Biochemist: The target is an oxidoreductase C-terminal domain-containing protein from Actinomycetes.

Target sequence: MPWFWSDQFDLKLQIAGLWTGHDYYVVRGVPERESFSVLYYRDDDLMAVASVNAPSDYMVVRKALTQESTIRAEDARDVSVSLRELIRPLPGNVRRRRRRP

Starting minibinder: HLRLLFRYRARKSKKGKGGVVKTADVIIEINEDENGNLIIHITLSIYEKNAKGEEKKRTYSLPIPFSNKKKMKRLIKLVQSFAKDLALEALQ

Backbone model:
Amino acid sequence: MPWFWSDQFDLKLQIAGLWTGHDYYVVRGVPERESFSVLYYRDDDLMAVASVNAPSDYMVVRKALTQESTIRAEDARDVSVSLRELIRPLPGNVRRRRRRP
Amino acid sequence: HLRLLFRYRARKSKKGKGGVVKTADVIIEINEDENGNLIIHITLSIYEKNAKGEEKKRTYSLPIPFSNKKKMKRLIKLVQSFAKDLALEALQ
Repeated sequence: MPWFWSDQFDLKLQIAGLWTGHDYYVVRGVPERESFSVLYYRDDDLMAVASVNAPSDYMVVRKALTQESTIRAEDARDVSVSLRELIRPLPGNVRRRRRRP
Repeated sequence: HLRLLFRYRARKSKKGKGGVVKTADVIIEINEDENGNLIIHITLSIYEKNAKGEEKKRTYSLPIPFSNKKKMKRLIKLVQSFAKDLALEALQ
């Protein structure tokens, strides 16, 4: 049973995705307040999420990973926008040209 | 540099497969970066050994930055509980 005390709360950690080989990660939210998500990327491909007390973020990313969708790293930092609104389909037949500007 | 906080290992042998052994090993470590931020590292290793003695290893690792030192003990307990659940799920 979860406990709800005025000065305490239980932290909930939820992790989804592939954990190997990330290049960088993006923190969405404020780790000091224990409500945040870490989104992990490899070559700008979203690989995984670890959410602390952020079940909405976790569920959105888990769904995006299972549905061949992604969230752009530069968009994920902005907590004023719901991650659900940031989901983009993976380019199925479109080549990625990310090596050069 | 990395400080071991917790290790959980679980094993499951053969379920109708005659000697197949699967081991899930979860390690929780912590370090502090150059700016004083705390980072918790969760590493899952899965070992599979078949009846022929052939062994495969897969390793997964995730760093989690965490800056609230006042609640570090609570986070460690949460990660320890998660490690147990993670290992048991990996054995299915």

Structural biologist: None of these binders has been made or tested, so every structure and outcome is a prediction.

Biochemist: The first trial puts S61->T and K71->S into the binder. Any binding benefit?

Structural biologist: No predicted benefit and no harm, so the starting design remains the incumbent. Strand position 61 only grazes target H22 with either side chain. In the loop, K71 trades a salt bridge to target E34 for a serine hydrogen bond, suggesting that this charge pair is dispensable.

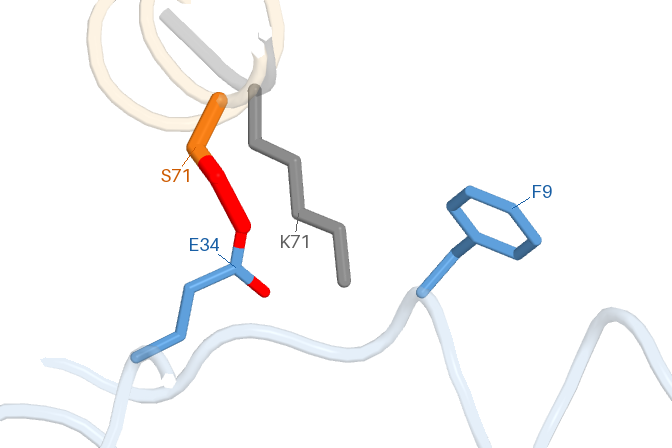
Binder K71->S near target F9 and E34, with the old side chain gray, the new one orange and target residues blue. In every panel, a dashed line is a polar contact in that particular model; the text counts only contacts that most of the models share.

Biochemist: Are L62->I and P65->S likely to harm binding?

Structural biologist: Yes, they are predicted to be very harmful. In the incumbent, strand residue L62 rests against target I15, W19 and Y40, and P65 against target Y25 and V38. The variant cannot be placed reliably. Isoleucine branches closer to the backbone and serine gives up proline's rigid, nonpolar ring, so either could spoil the fit.

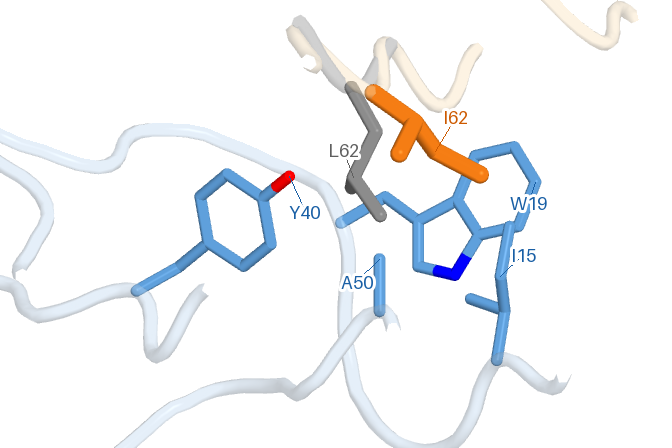
L62->I near target I15, W19 and Y40, with the variant overlaid on the earlier pose.

Biochemist: Do P63->Q and I64->L make this a better binder?

Structural biologist: No, a worse one in the prediction, with no dependable pose. Binder P63 lies against target H22, Y25 and Y40, and its backbone hydrogen-bonds to Y40. Next along the strand, I64 fits against target L13, F36 and A50. Both sites may be selective for shape, but I can't separate the effects.

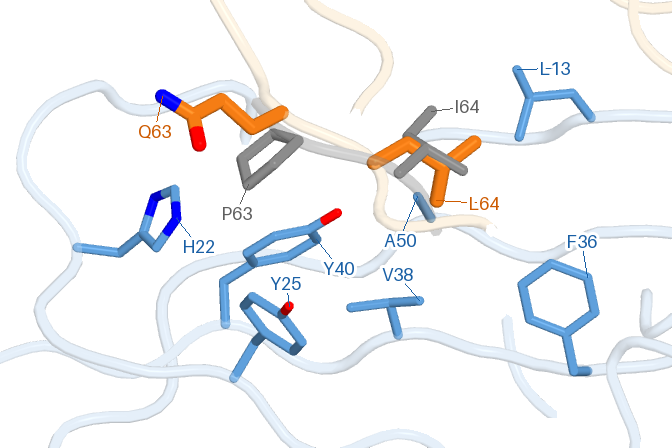
P63->Q and I64->L among target L13, Y25, F36 and Y40.

Biochemist: Sort R58->E with L78->F: stronger binder, weaker binder or no change?

Structural biologist: Much stronger, as modelled, and it becomes the incumbent. Strand position 58 has no consistent target contact either way. On the helix, L78 meets target L11, K12 and L13, while F78 concentrates on the two leucines. Binder F66 gains target V52, and R74 gains target L11 and takes over K71's salt bridge to E34, although binder N68 loses a hydrogen bond to E32. A broader ring covering the leucines is a plausible cause, but the charge reversal could contribute.

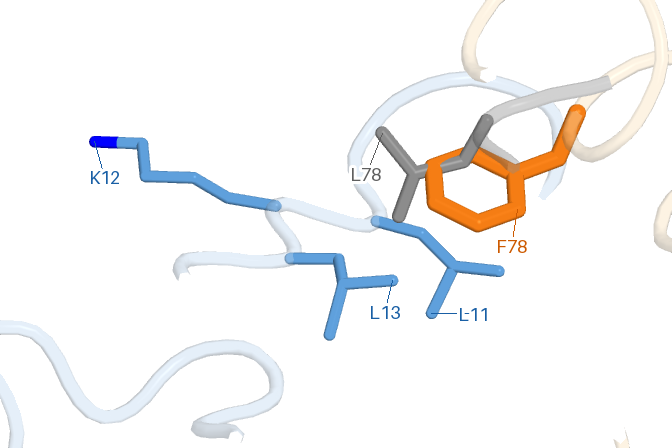
L78->F against target L11, K12 and L13.

Biochemist: Any binding benefit from I39->M and L62->Y?

Structural biologist: Yes, a predicted benefit, and both are carried forward. M39, on the neighboring strand, brushes target Y25, where I39 had no lasting contact. Y62 keeps target I15 and Y40, gives up W19 and adds a hydrogen bond to the backbone of G17. Binder S61 now forms a backbone-to-backbone hydrogen bond with target W19, P63 moves from H22 to W19, and P65 shifts to V27. Tyrosine may suit this site by combining a nonpolar ring with a hydroxyl that reaches the target's loop.

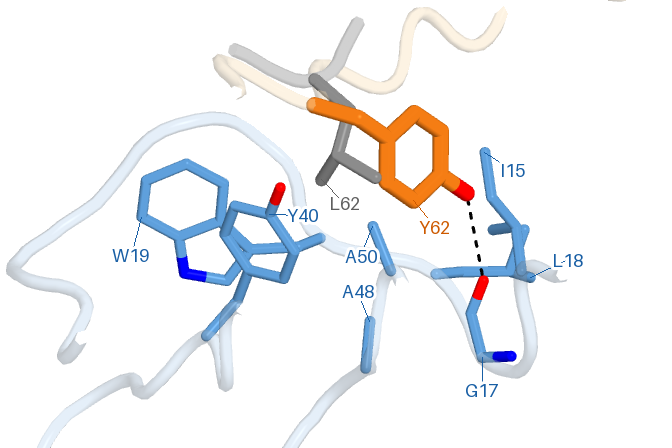
L62->Y among target I15, G17, W19 and Y40.

Biochemist: Are P63->M and P65->M likely to be harmful?

Structural biologist: Yes, the predicted loss is large and the pose becomes uncertain. The incumbent's prolines cover target W19, Y25, Y40 and V27. Methionine is also nonpolar, so I suspect that a compact shape or a restrained backbone matters at one or both positions.

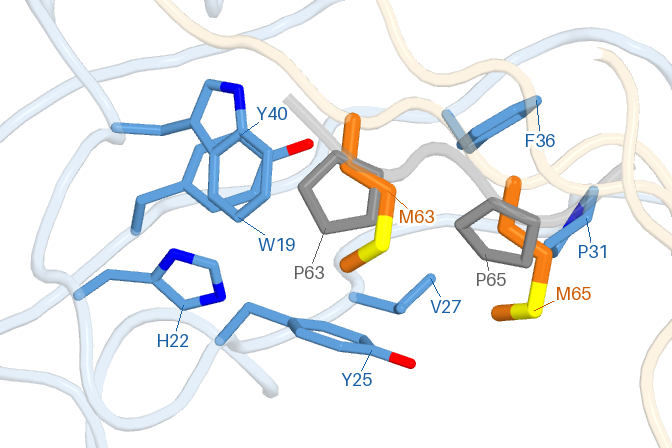
P63->M and P65->M near target W19, Y25, V27 and Y40.

Biochemist: Do R74->H and K77->E improve the binder?

Structural biologist: No, it is predicted to be no different, so the incumbent stands. On the helix, R74 touches target Q8 and pairs with E34, whereas H74 merely skims F9. Position 77 makes no regular contact with either charge. Again, a salt bridge to E34 looks optional.

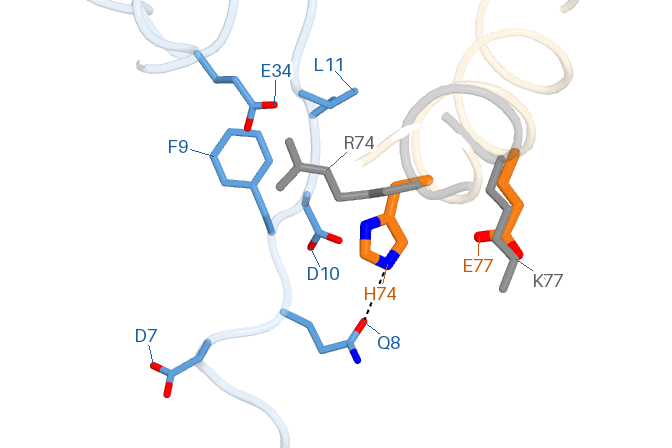
R74->H and K77->E near target Q8, F9 and E34.

Biochemist: Where do M39->F and I64->T fall: stronger, weaker or unchanged?

Structural biologist: Far weaker by prediction, with no reliable placement. Threonine keeps isoleucine's branching but brings a hydroxyl to the nonpolar patch of target L13, F36 and A50, which could be costly. A stiff ring replacing M39, at the edge of target Y25, might also interfere.

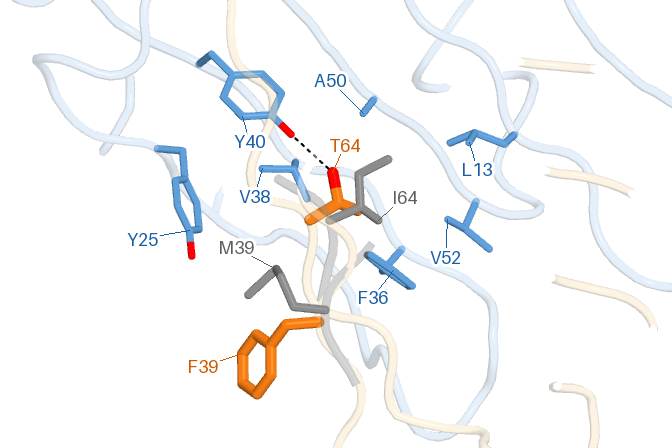
I64->T and M39->F near target L13, Y25, F36 and A50.

Biochemist: Is there any benefit from M39->L and Y62->L?

Structural biologist: None. They are a large predicted liability. L39 grazes target Y25 just as methionine does. L62 touches target W19 and Y40 but lacks tyrosine's I15 contact and G17 hydrogen bond. Binder S61 also loses its backbone bond to W19. This points toward tyrosine helping to seat the strand, though position 39 changes too.

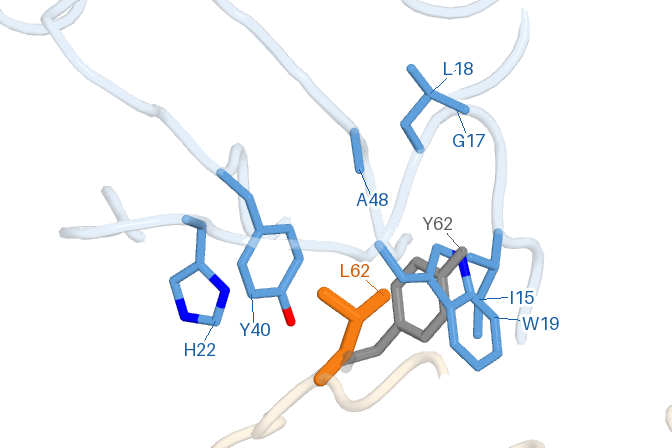
Y62->L among target I15, G17, W19 and Y40.

Biochemist: Should I expect harm from I42->L and Y62->S?

Structural biologist: Yes, severe harm is predicted, and no convincing pose emerges. Binder I42, on the neighboring strand, only lightly touches target L13 and I15. Serine retains a hydroxyl at 62 but is probably too short to reach target G17 or fill the space between I15 and Y40.

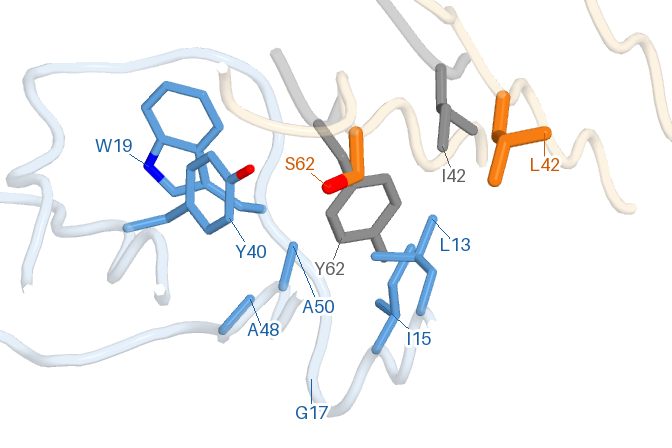
Y62->S and I42->L near target L13, I15, G17 and Y40, with the variant overlaid on the earlier pose.

Biochemist: Do M39->Y and I64->F give a better binder?

Structural biologist: No, a much worse one in the model, and its placement is unclear. Phenylalanine is hydrophobic but may be too bulky for I64's niche among target L13, F36 and A50. This trial also puts a ring at 39, beside target Y25, so the blame cannot be assigned.

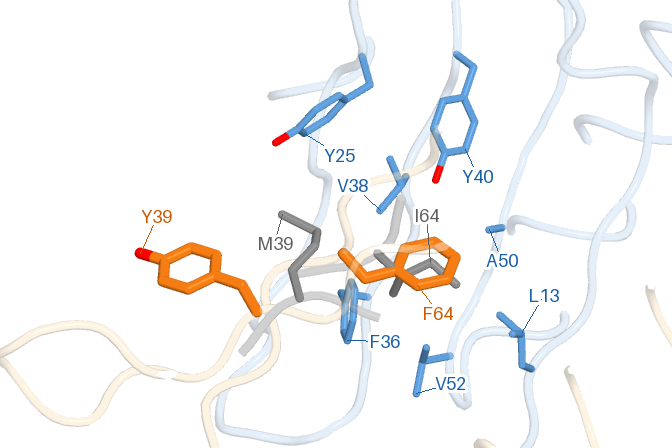
I64->F and M39->Y near target L13, Y25, F36 and A50.

Biochemist: How would you sort Y62->H with R74->K?

Structural biologist: As a far weaker predicted binder, without a trustworthy pose. Lysine preserves the charge that R74 offers target E34, and histidine was tolerated there. That casts suspicion on H62, which is shorter and more polar than tyrosine and may neither cover target I15 and Y40 nor reach G17.

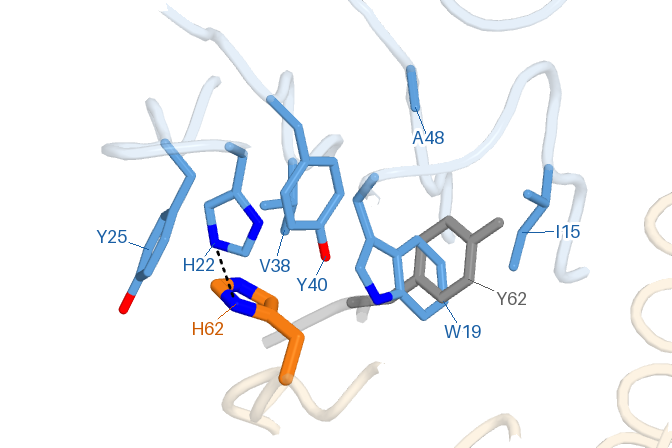
Y62->H near target I15, W19 and Y40.

Biochemist: Does binding gain anything from S61->N and P65->V?

Structural biologist: Nothing. The prediction is much worse and the pose doubtful. Binder S61 bonds to target W19 through its backbone, which asparagine could in principle do too. Valine could offer target V27 a nonpolar surface, but without proline's constraint. Every replacement of P65 so far accompanies a large loss, though always with a second substitution.

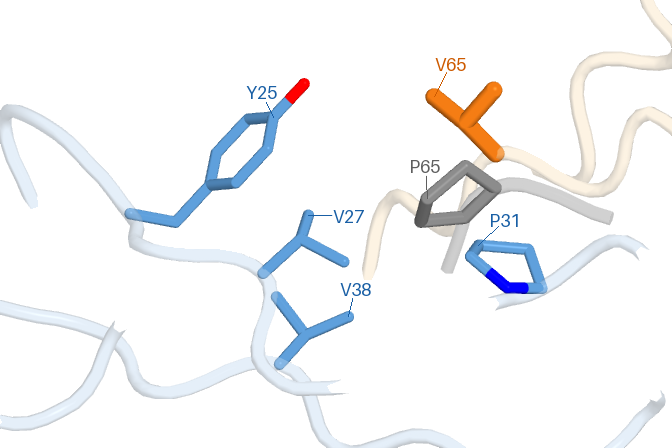
P65->V near target Y25, V27 and V38.

Biochemist: Are R74->Q and F82->Y likely to hurt?

Structural biologist: No, they are predicted to be neutral, and the incumbent stays. Q74 gives up the salt bridge to target E34 and leans on F9, which binder F66 and K71 also reach. Further along the helix, Y82 meets target L13 and I15 just as phenylalanine does, so there seems to be room for a hydroxyl.

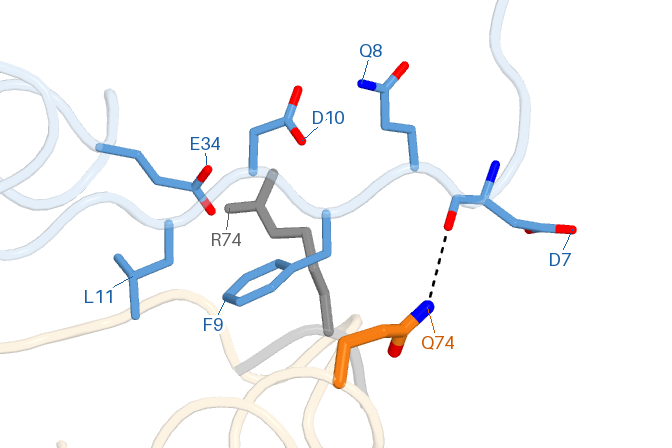
R74->Q near target Q8, F9 and E34.

Biochemist: Do L86->M and E89->Q make it a better binder?

Structural biologist: Yes, they do in the prediction, and this is the new incumbent. Both sit on the helix. L86 has no persistent target contact at this stage, and M86 just reaches target I15. Position 89 loses a negative charge but has no stable contact either way. These contacts don't explain the gain.

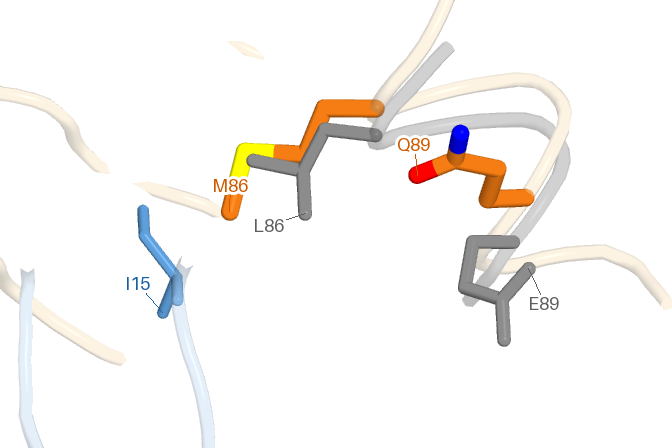
L86->M and E89->Q, shown with target I15.

Biochemist: Stronger, weaker or no change for Y60->R with R74->F?

Structural biologist: Much weaker, as computed. Strand residue Y60 spreads over target L18, W19 and T20, but arginine retains only L18. R74, now against target F9 and L11 and paired with E34, gives way to a ring that hardly reaches F9. Since 74 tolerates histidine and glutamine, losing Y60's aromatic face seems the likelier cause.

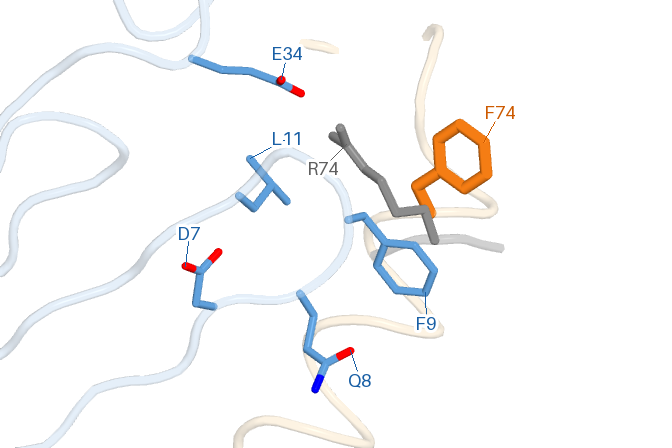
R74->F near target F9, L11 and E34.

Biochemist: Any benefit from S61->T and Q80->R?

Structural biologist: Neither benefit nor harm is predicted, so neither is kept. T61 preserves the backbone bond to target W19 and adds some nonpolar contact with it, to no evident advantage. Helix position 80 forms no sustained contact before or after.

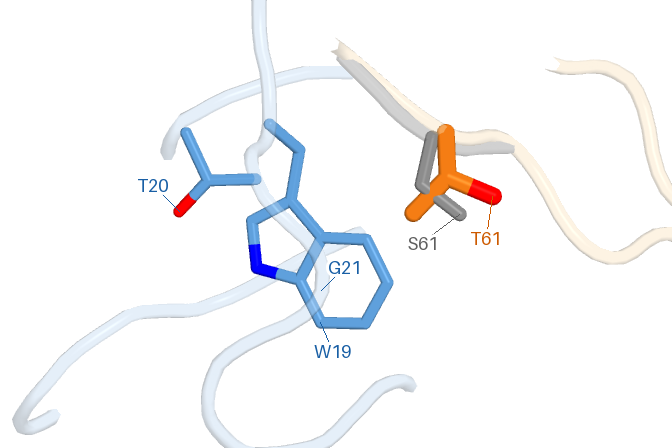
S61->T beside target W19, T20 and G21.

Biochemist: Are Y62->M and F66->R likely to damage binding?

Structural biologist: Yes, badly, according to the prediction. M62 keeps target I15 but loses Y40 and the G17 hydrogen bond, and binder S61 and P63 let go of target W19. At the strand's end, F66 lies against target E34, F36 and V52, whereas arginine only brushes E32. Both sites lose nonpolar contact, so both may contribute.

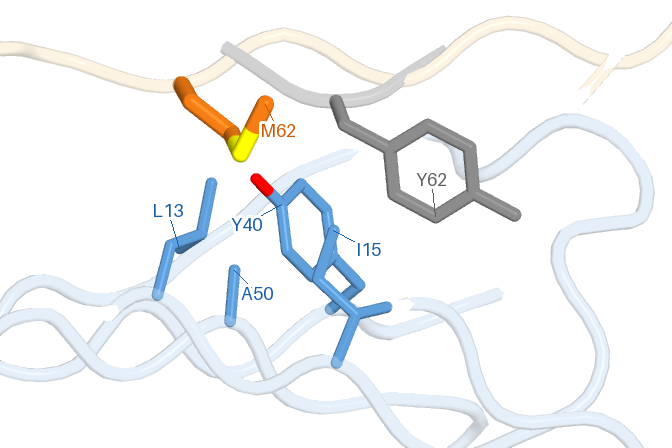
Y62->M near target I15 and Y40, with the old binder overlaid on the new pose.

Biochemist: Do F66->M and K71->F make the binder any better?

Structural biologist: No, it is predicted to be about the same, and the incumbent holds. M66 keeps target F36 while losing E34 and V52, and binder F82 picks up target F4. Loop position 71 has no consistent contact with either side chain. A ring at 66 appears unnecessary, perhaps because methionine still covers F36.

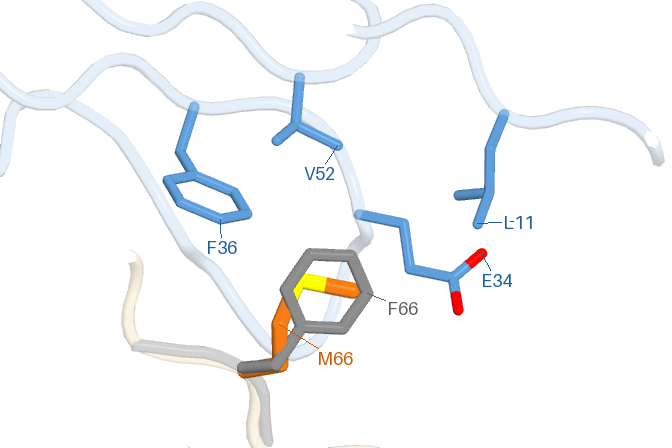
F66->M near target E34, F36 and V52.

Biochemist: Which design is best overall?

Structural biologist: The one carrying I39->M, R58->E, L62->Y, L78->F, L86->M and E89->Q. It is predicted to bind far better than the start, with a confidently modelled interface.

Final sequence: HLRLLFRYRARKSKKGKGGVVKTADVIIEINEDENGNLMIHITLSIYEKNAKGEEKKETYSYPIPFSNKKKMKRLIKFVQSFAKDMALQALQ

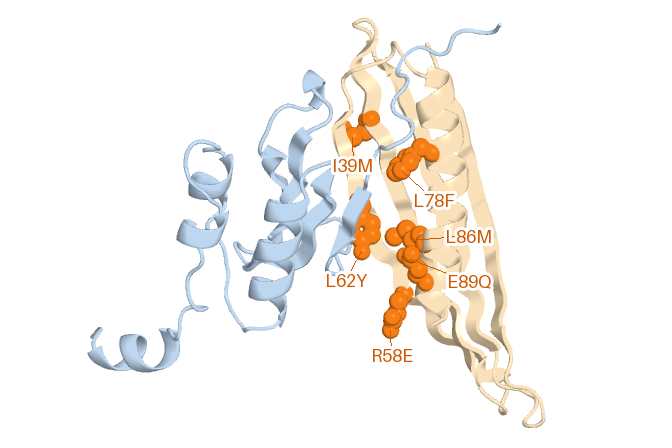
The final complex, with the target pale blue, the binder pale orange and side chains that differ from the start as orange spheres.

Biochemist: What does this target want from a binder?

Structural biologist: The predictions favor a closely fitting strand from binder positions 60 to 66, although paired substitutions leave each residue's share uncertain. They favor an aromatic at 60 over target L18, W19 and T20, serine or threonine at 61 with its backbone bonded to W19, and tyrosine at 62 to cover I15 and Y40 and reach G17. They also favor prolines at 63 and 65, isoleucine at 64 against target L13, F36 and A50, and phenylalanine or methionine at 66 against F36.

On the binder's helix, the preferred designs have phenylalanine at 78 and an aromatic at 82, covering target L11, L13 and I15. Positions 71 and 74 are more forgiving, and salt bridges to target E34 appear optional. The changes to avoid are those that accompany predicted losses: replacing either proline or Y62, altering the shape or polarity of I64, and putting arginine at 60 or 66.